# An antibody Fv against a plant thioredoxin domain

The target was the thioredoxin domain of chloroplastic 5'-adenylylsulfate reductase 1 from Arabidopsis thaliana.

Target sequence: SAVADIFKSENLVTLSRQGIENLMKLENRKEPWIVVLYAPWCPFCQAMEASYDELADKLAGSGIKVAKFRADGDQKEFAKQELQLGSFPTILVFPKNSSRPIKYPSEKRDVESLTSFLNLVR

Starting Fv, numbered sequentially along each chain: VH: QVQLVQSGAEVKKPGASVKVSCKASGYTFRLYILHWVRQAPGQGLEWMGWIKPYNGRTNYAQKVQGRVTMTADTSTSTAYMDLRSLRSDDTAVYYCARLEQPTLRFVWGQGTTVTVSS VL: DIVMTQTPLSLSVTPGQPASISCKSSQSLVDDLGNTYLYWYLQKPGQPPQLLIYEVSKRASGVPDRFSGSGSGTDFTLKISRVEAEDVGIYYCMQISDRSTTFGQGTKVEIK

Predicted structure:
């Protein structure tokens, strides 16, 4: 169905497929990135929208990039094969100086939990 | 710690409106989807809709579409459900329920009895 | 909206015996990645509903092992291996989607 998109903070980076492929190539990048792989129709993604937008707002200007990548439809096979997509949402952190993402292992998606993980792996 | 405290019981005549409040505490109100569910006497649970307090977006059950308005006031951490053009079959206990992450389970208010009778 | 149909609507069970409740959805509850958003709740007398099972088969915290969920697609089952007095109440299956949340009609479980 035609569901309105989610994750609307002005401080979020919207990644295209090319954008996330470029991120996967950057081995000496100084900014860590956190990326949510999502589908707007997924109720778990809908439930975390406010928290993820708040994360983006809190981390604006901090040197950590907060991004979203829509991974349903035509992007599903790419995301499954290259981005460890198993369920929506999947949250990836790309630490500084690394082209390899770390999958966020927790189902807790509040700002505090996400920030704690970022601090651990950055 | 999470509490949803609803307004008191209401008795209404057919054709009237009712507005039920749900005051939240113990969590950051704007970050959690809030649902309204009702239960007529001796009947099962009937979902009425949800509201995202963060941005005010709503989605209503088809059965009540056009008669219900859900709102949220983030400054007072209070959600409201306004049901118009009441009929006798709207007699029910009305619950607000917060959607918990990550399991998408409900944390329920105590319920508000609404009786619609002549 | 997705219609959820439970059978039976009522069960009377001898203590210690098993119980089984069926829930059928009007359309598949499986998403594009093979995940299923099907839940079971118990509403004990005089209480709001409480979660037993999420995502078809996962027990919520504190739920005894005697409760198990199974199924796929449109057909789902809740089993209680040994019914106890505290299990009395109305059991609901529930689905969540981006468009709506819907409940089955409920199955009332009583002790003989």
């Amino acid at each position: 169905s035609a569901v309105a998109d989610i994750f609307k903070s002005e401080n979020l980076v919207t990644l295209s497929r090319q954008g996330i492929e470029n991120l996967m190539k950057l081995e000496n990048r100084k900014e860590p990135w956190i990326v949510v792989l999502y589908a707007p129709w997924c109720p778990f993604c809908q439930a975390m929208e406010a928290s993820y937008d708040e994360l983006a707002d809190k981390l604006a200007g901090s040197g950590i990039k907060v991004a979203k990548f829509r991974a349903d439809g035509d992007q599903k096979e790419f995301a499954k094969q290259e981005l460890q997509l198993g369920s929506f949402p999947t949250i990836l952190v790309f630490p500084k100086n690394s082209s390899r993402p770390i999958k966020y292992p927790s189902e807790k998606r509040d700002v505090e939990s996400l920030t704690s993980f970022l601090n651990l792996v950055r | 710690q999470v509490q949803l405290v609803q307004s008191g019981a209401e008795v209404k005549k057919p054709g009237a409106s009712v507005k039920v409040s749900c005051k939240a505490s113990g969590y950051t109100f704007r970050l959690y989807i809030l649902h309204w569910v009702r239960q007529a006497p001796g009947q099962g649970l009937e979902w009425m809709g949800w509201i995202k307090p963060y941005n005010g977006r709503t989605n209503y059950a088809q059965k009540v579409q056009g008669r219900v308005t859900m709102t949220a006031d983030t400054s007072t951490s209070t959600a409201y459900m306004d049901l118009r053009s009441l009929r006798s079959d709207d007699t029910a206990v009305y619950y607000c329920a917060r959607l918990e992450q990550p399991t998408l389970r409900f944390v329920w208010g105590q319920g508000t009895t609404v009786t619609v009778s002549s | 909206d997705i219609v959820m149909t439970q059978t039976p609507l009522s069960l009377s069970v001898t203590p210690g015996q098993p119980a089984s409740i069926s829930c059928k959805s009007s359309q598949s509850l499986v998403d594009d990645l093979g995940n299923t958003y099907l839940y079971w709740y118990l509403q004990k007398p005089g209480q709001p509903p409480q979660l037993l099972i999420y995502e078809v088969s996962k027990r919520a915290s504190g739920v005894p092992d005697r409760f198990s969920g199974s199924g796929s697609g449109t057909d789902f089952t809740l089993k209680i291996s040994r019914v106890e007095a505290e299990d009395v109440g109305i059991y609901y299956c529930m689905q969540i989607s981006d468009r709506s949340t819907t409940f089955g009609q409920g199955t009332k479980v009583e002790i003989k």

Nothing here was measured; every structure and outcome is a prediction.

## VL at the target's hydrophobic patch

The first mutant, VL Y37K, replaced a CDR-L1 tyrosine that lay against target Pro43 and Phe44. In the prediction it looked like a far worse binder than the starting design. No reliable complex emerged, but a charged lysine was presumably a poor substitute for a ring covering nonpolar surface.

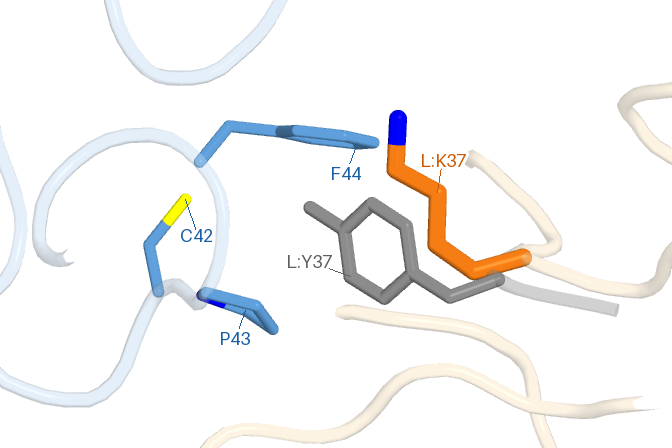
VL Y37K beside target Cys42, Pro43 and Phe44, with the old side chain gray, the new one orange and target residues blue. Each close-up shows one of several predicted models, with close polar atoms joined by dashes; the text goes by what most predictions agree on, which may be fewer bonds.

VL D98Y changed a CDR-L3 aspartate that touched target Trp41. Our model suggested slightly enhanced recognition, and this mutant became the incumbent. The tyrosine kept Trp41 and reached target Val3 and Gln46, probably suiting that largely nonpolar spot better than a carboxylate.

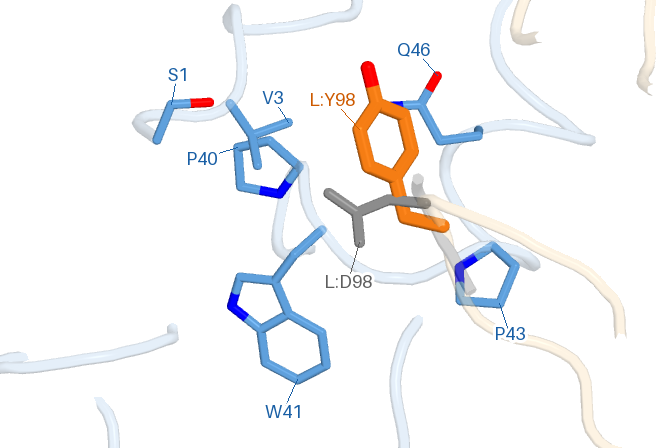
VL D98Y near target Val3, Trp41 and Gln46.

## CDR-H1, CDR-H3 and the interface rim

VH L31N altered a CDR-H1 leucine resting on target Ala50. Predicted affinity roughly matched that of the incumbent, which stayed. Asparagine retained Ala50 and hydrogen-bonded to target Glu54, perhaps merely replacing bonds to water.

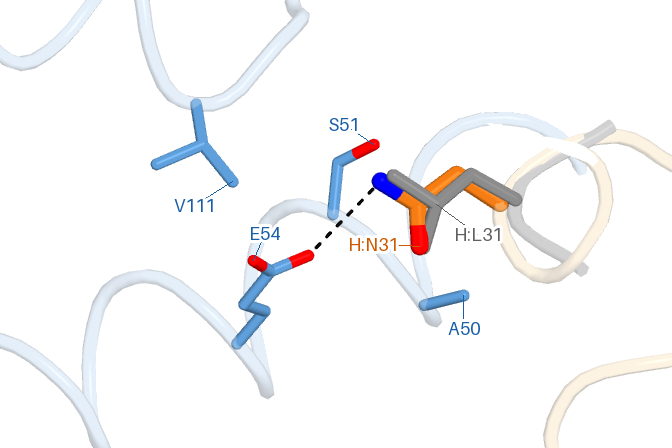
VH L31N facing target Ala50, Ser51 and Glu54.

VH R57L and VL R99L together removed two arginines, the first without a lasting target contact, the second grazing target Ser1. Binding was expected to be neither stronger nor weaker, and the pair was dropped. Neither leucine engaged the target, suggesting that both positions were peripheral.

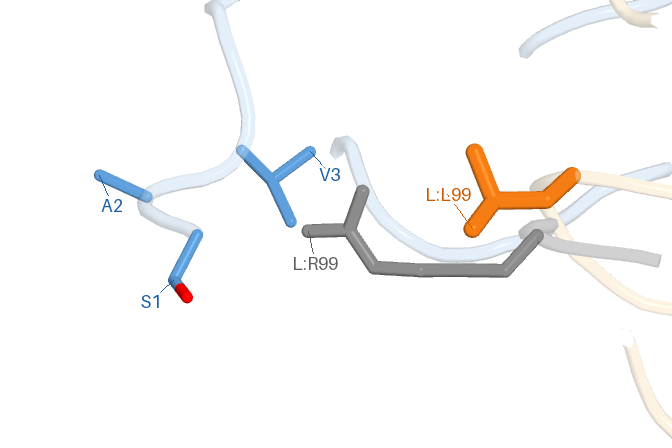
VL R99L with target Ser1, Ala2 and Val3.

VH F106L came with VL N35G. The CDR-H3 phenylalanine had no persistent target contact, while the CDR-L1 asparagine hydrogen-bonded to the backbone of target Gly86. Once both substitutions were made, the modelled interaction was greatly strengthened, and both were carried forward. Neither new residue held a contact, but VL Glu55 now met target Phe44. The loops may have settled more favorably, though the contacts hardly explained so large a gain, and neither substitution could be credited alone.

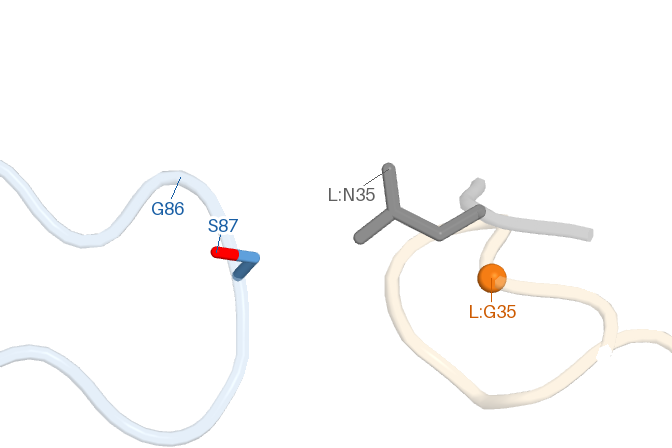
VL N35G beside target Gly86 and Ser87.

VH L31T and VL D32L changed the leucine on target Ala50 and a CDR-L1 aspartate that touched target Trp41 and made a backbone hydrogen bond to target Lys76. This mutant looked like a far worse predicted binder than the incumbent. It could not be placed reliably on the target, leaving the cause unresolved.

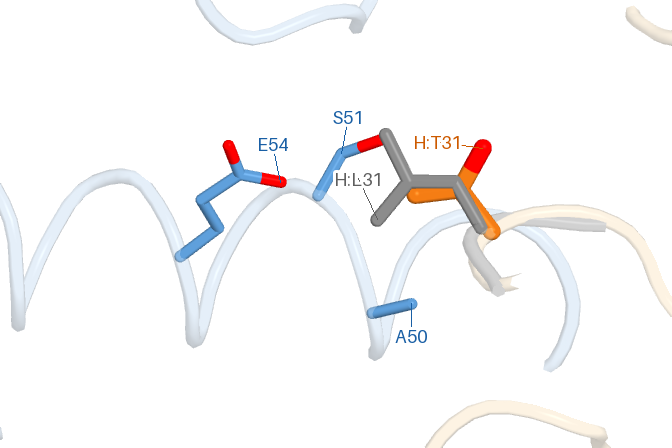
VH L31T near target Ala50, Ser51 and Glu54.

VH L31H exchanged the leucine on target Ala50 by itself. Our model suggested essentially unchanged recognition, so leucine stayed. Like asparagine, histidine kept Ala50 and bonded to target Glu54, a gain possibly offset by contacts lost elsewhere.

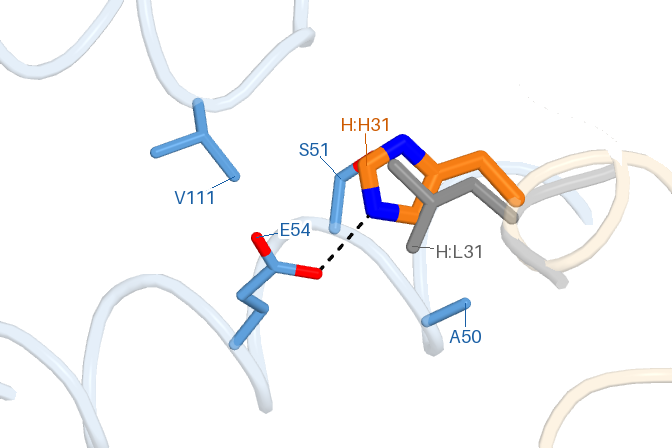
VH L31H facing target Ala50, Glu54 and Val111.

VH R30H and VH P102F replaced an arginine salt-bridged to target Glu54 and a CDR-H3 proline against target Glu107. Computed affinity was level with the incumbent's, and neither was kept. Histidine hydrogen-bonded to Glu54, while phenylalanine spanned target Glu107 and Lys108. The extra packing may have balanced the lost charge pair.

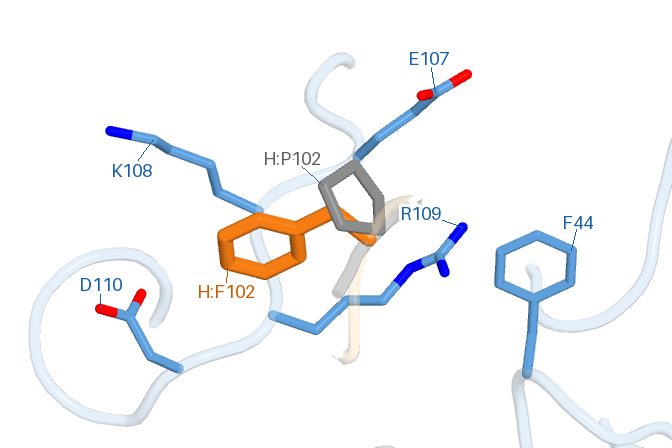
VH P102F alongside target Glu107, Lys108 and Arg109.

VH R57Y and VH L99W put aromatics in CDR-H2 and CDR-H3, where the arginine now skimmed target Asp5, Ile6, Lys8 and Glu49 and the leucine brushed target Ala47. The predicted effect on binding was negligible, and the incumbent stood. Tyrosine found no steady partner; tryptophan packed against target Pro43 and Ala47. Losses elsewhere, including VL Glu55 on target Phe44, may have cancelled any benefit.

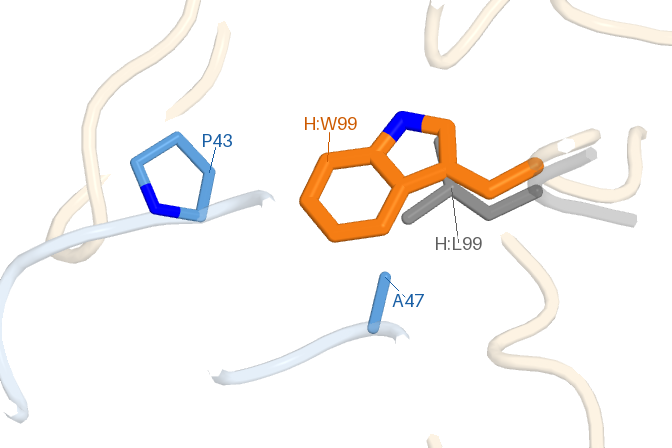
VH L99W beside target Pro43 and Ala47.

VH L31Y put a larger ring in place of the leucine on target Ala50. With it, the modelled interaction was probably undermined, and leucine remained. Tyrosine reached target Ala50, Ser51, Glu54 and Val111 and bonded to Glu54, but hydrogen bonds to target Asp53 and Lys76 disappeared elsewhere. Its bulk may have shifted the Fv.

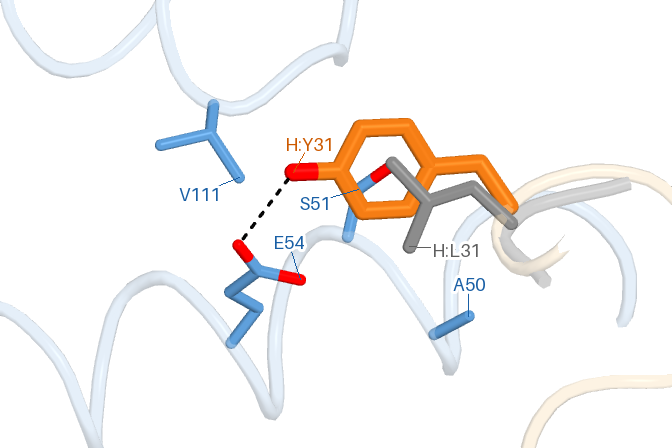
VH L31Y among target Ala50, Ser51, Glu54 and Val111.

## CDR-H3 at the target's Glu107–Asp110 loop

VH P102A replaced the proline against target Glu107. In the model this looked like a better binder, and it became the incumbent. Alanine kept that contact, while neighboring VH Gln101 traded a hydrogen bond to the backbone of target Ala47 for bonds to target Ser51 and the Asp110 backbone. Releasing proline's constraint plausibly let the loop adjust. Small size may also have mattered, since phenylalanine, tested alongside VH R30H, had brought no gain.

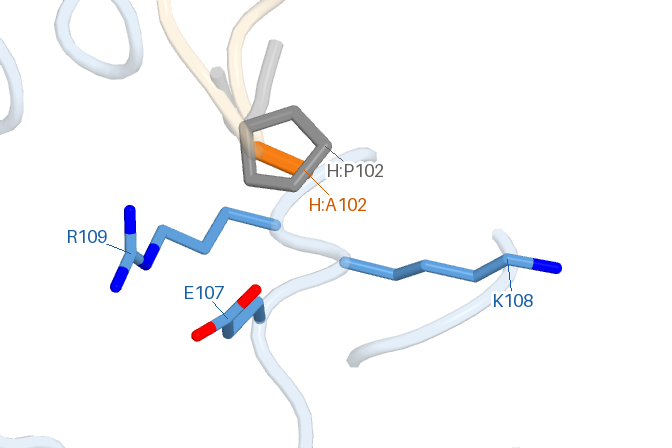
VH P102A next to target Glu107, Lys108 and Arg109.

VH Q101F removed that glutamine, which touched target Ala47 and hydrogen-bonded with Ser51, Arg109 and Asp110. Our model suggested that this hindered recognition, and it was discarded. Phenylalanine lay against Ala47, Arg109 and Asp110 without those bonds, so packing apparently could not replace the polar network.

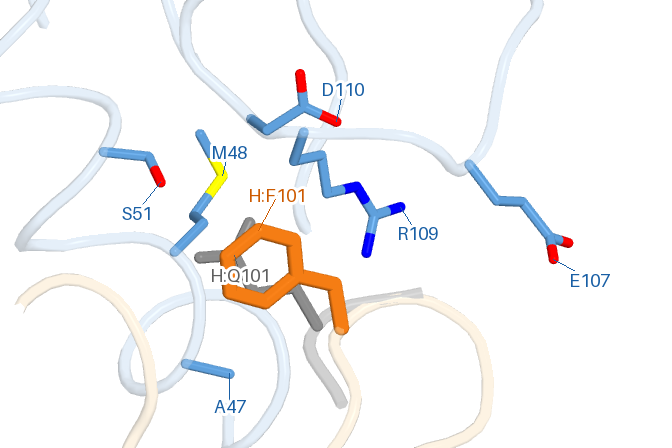
VH Q101F amid target Ala47, Ser51, Arg109 and Asp110.

## Both chains around target Trp41 and Phe44

VL Y98I replaced the tyrosine on target Val3 and Trp41. Predicted affinity matched the incumbent's, so tyrosine stayed. Isoleucine covered both residues and target Gln46, implying that hydrophobic bulk mattered more than aromaticity.

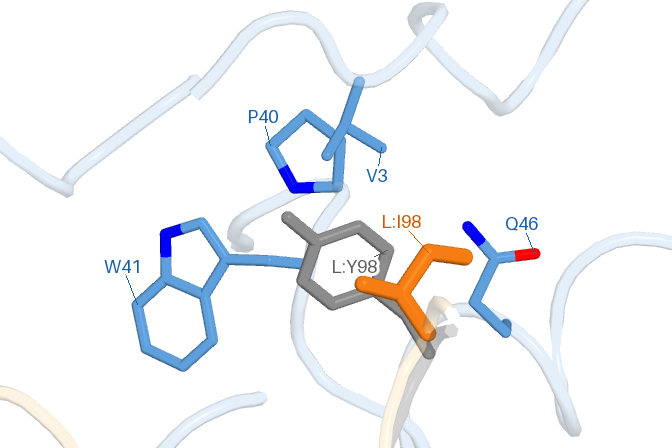
VL Y98I near target Val3, Trp41 and Gln46.

VH L104I and VL D31F changed the CDR-H3 leucine on target Pro43 and Phe44 and a CDR-L1 aspartate on target Trp41. The expected effect was much weaker binding, and the pair was rejected. Both new residues kept the same partners, so their contacts did not explain the drop. Altered shape may have disturbed their neighbors, as VH Gln101 lost its bond to target Asp110 and VL Asp32 left Trp41.

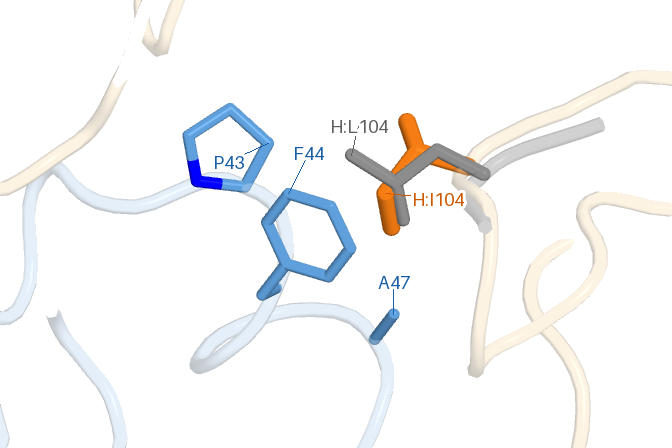
VH L104I beside target Pro43, Phe44 and Ala47.

VH L31Y and VH L104G replaced two leucines, the first on target Ala50 and Glu54, the second on target Pro43 and Phe44. Once both were made, the computed interaction was severely undermined. Tyrosine again spread widely, but glycine only brushed Phe44. Uncovering that hydrophobic patch was a likely cost, although tyrosine may have contributed.

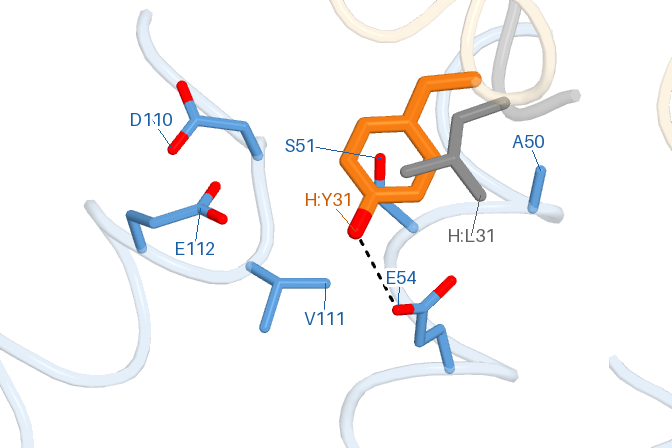
VH L31Y with target Ala50, Glu54, Asp110 and Val111.

## The whole interface

The best design carried VH P102A and F106L with VL N35G and D98Y, and was predicted to bind far better than the start, with a confidently modelled interface.

Final sequences: VH: QVQLVQSGAEVKKPGASVKVSCKASGYTFRLYILHWVRQAPGQGLEWMGWIKPYNGRTNYAQKVQGRVTMTADTSTSTAYMDLRSLRSDDTAVYYCARLEQATLRLVWGQGTTVTVSS VL: DIVMTQTPLSLSVTPGQPASISCKSSQSLVDDLGGTYLYWYLQKPGQPPQLLIYEVSKRASGVPDRFSGSGSGTDFTLKISRVEAEDVGIYYCMQISYRSTTFGQGTKVEIK

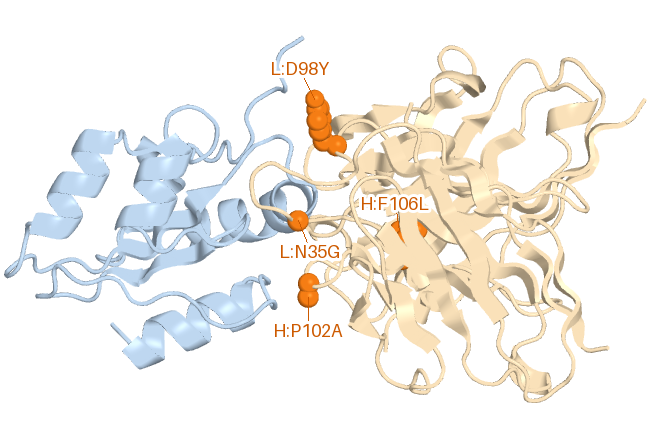
The final complex, with the target pale blue, the binder pale orange and side chains differing from the start as orange spheres.

The predictions favored nonpolar cover for target Pro43 and Phe44, supplied by VH Leu104 and VL Tyr37, and a sizeable hydrophobic residue at VL 98 against target Val3 and Trp41. In CDR-H3 they favored hydrogen-bonding Gln101 beside a small Ala102, and off the contact surface, VH Leu106 paired with VL Gly35. Along the target helix, VH Arg30 and Lys52 met target Glu54 and Glu49, while VH 31 accepted leucine, asparagine or histidine.

They argued against lysine at VL 37, phenylalanine at VH 101 and probably tyrosine at VH 31. They also favored leaving VH Leu104, VL Asp31 and VL Asp32 alone, though those were changed only in pairs. Extra contacts by themselves did not reliably improve predicted binding.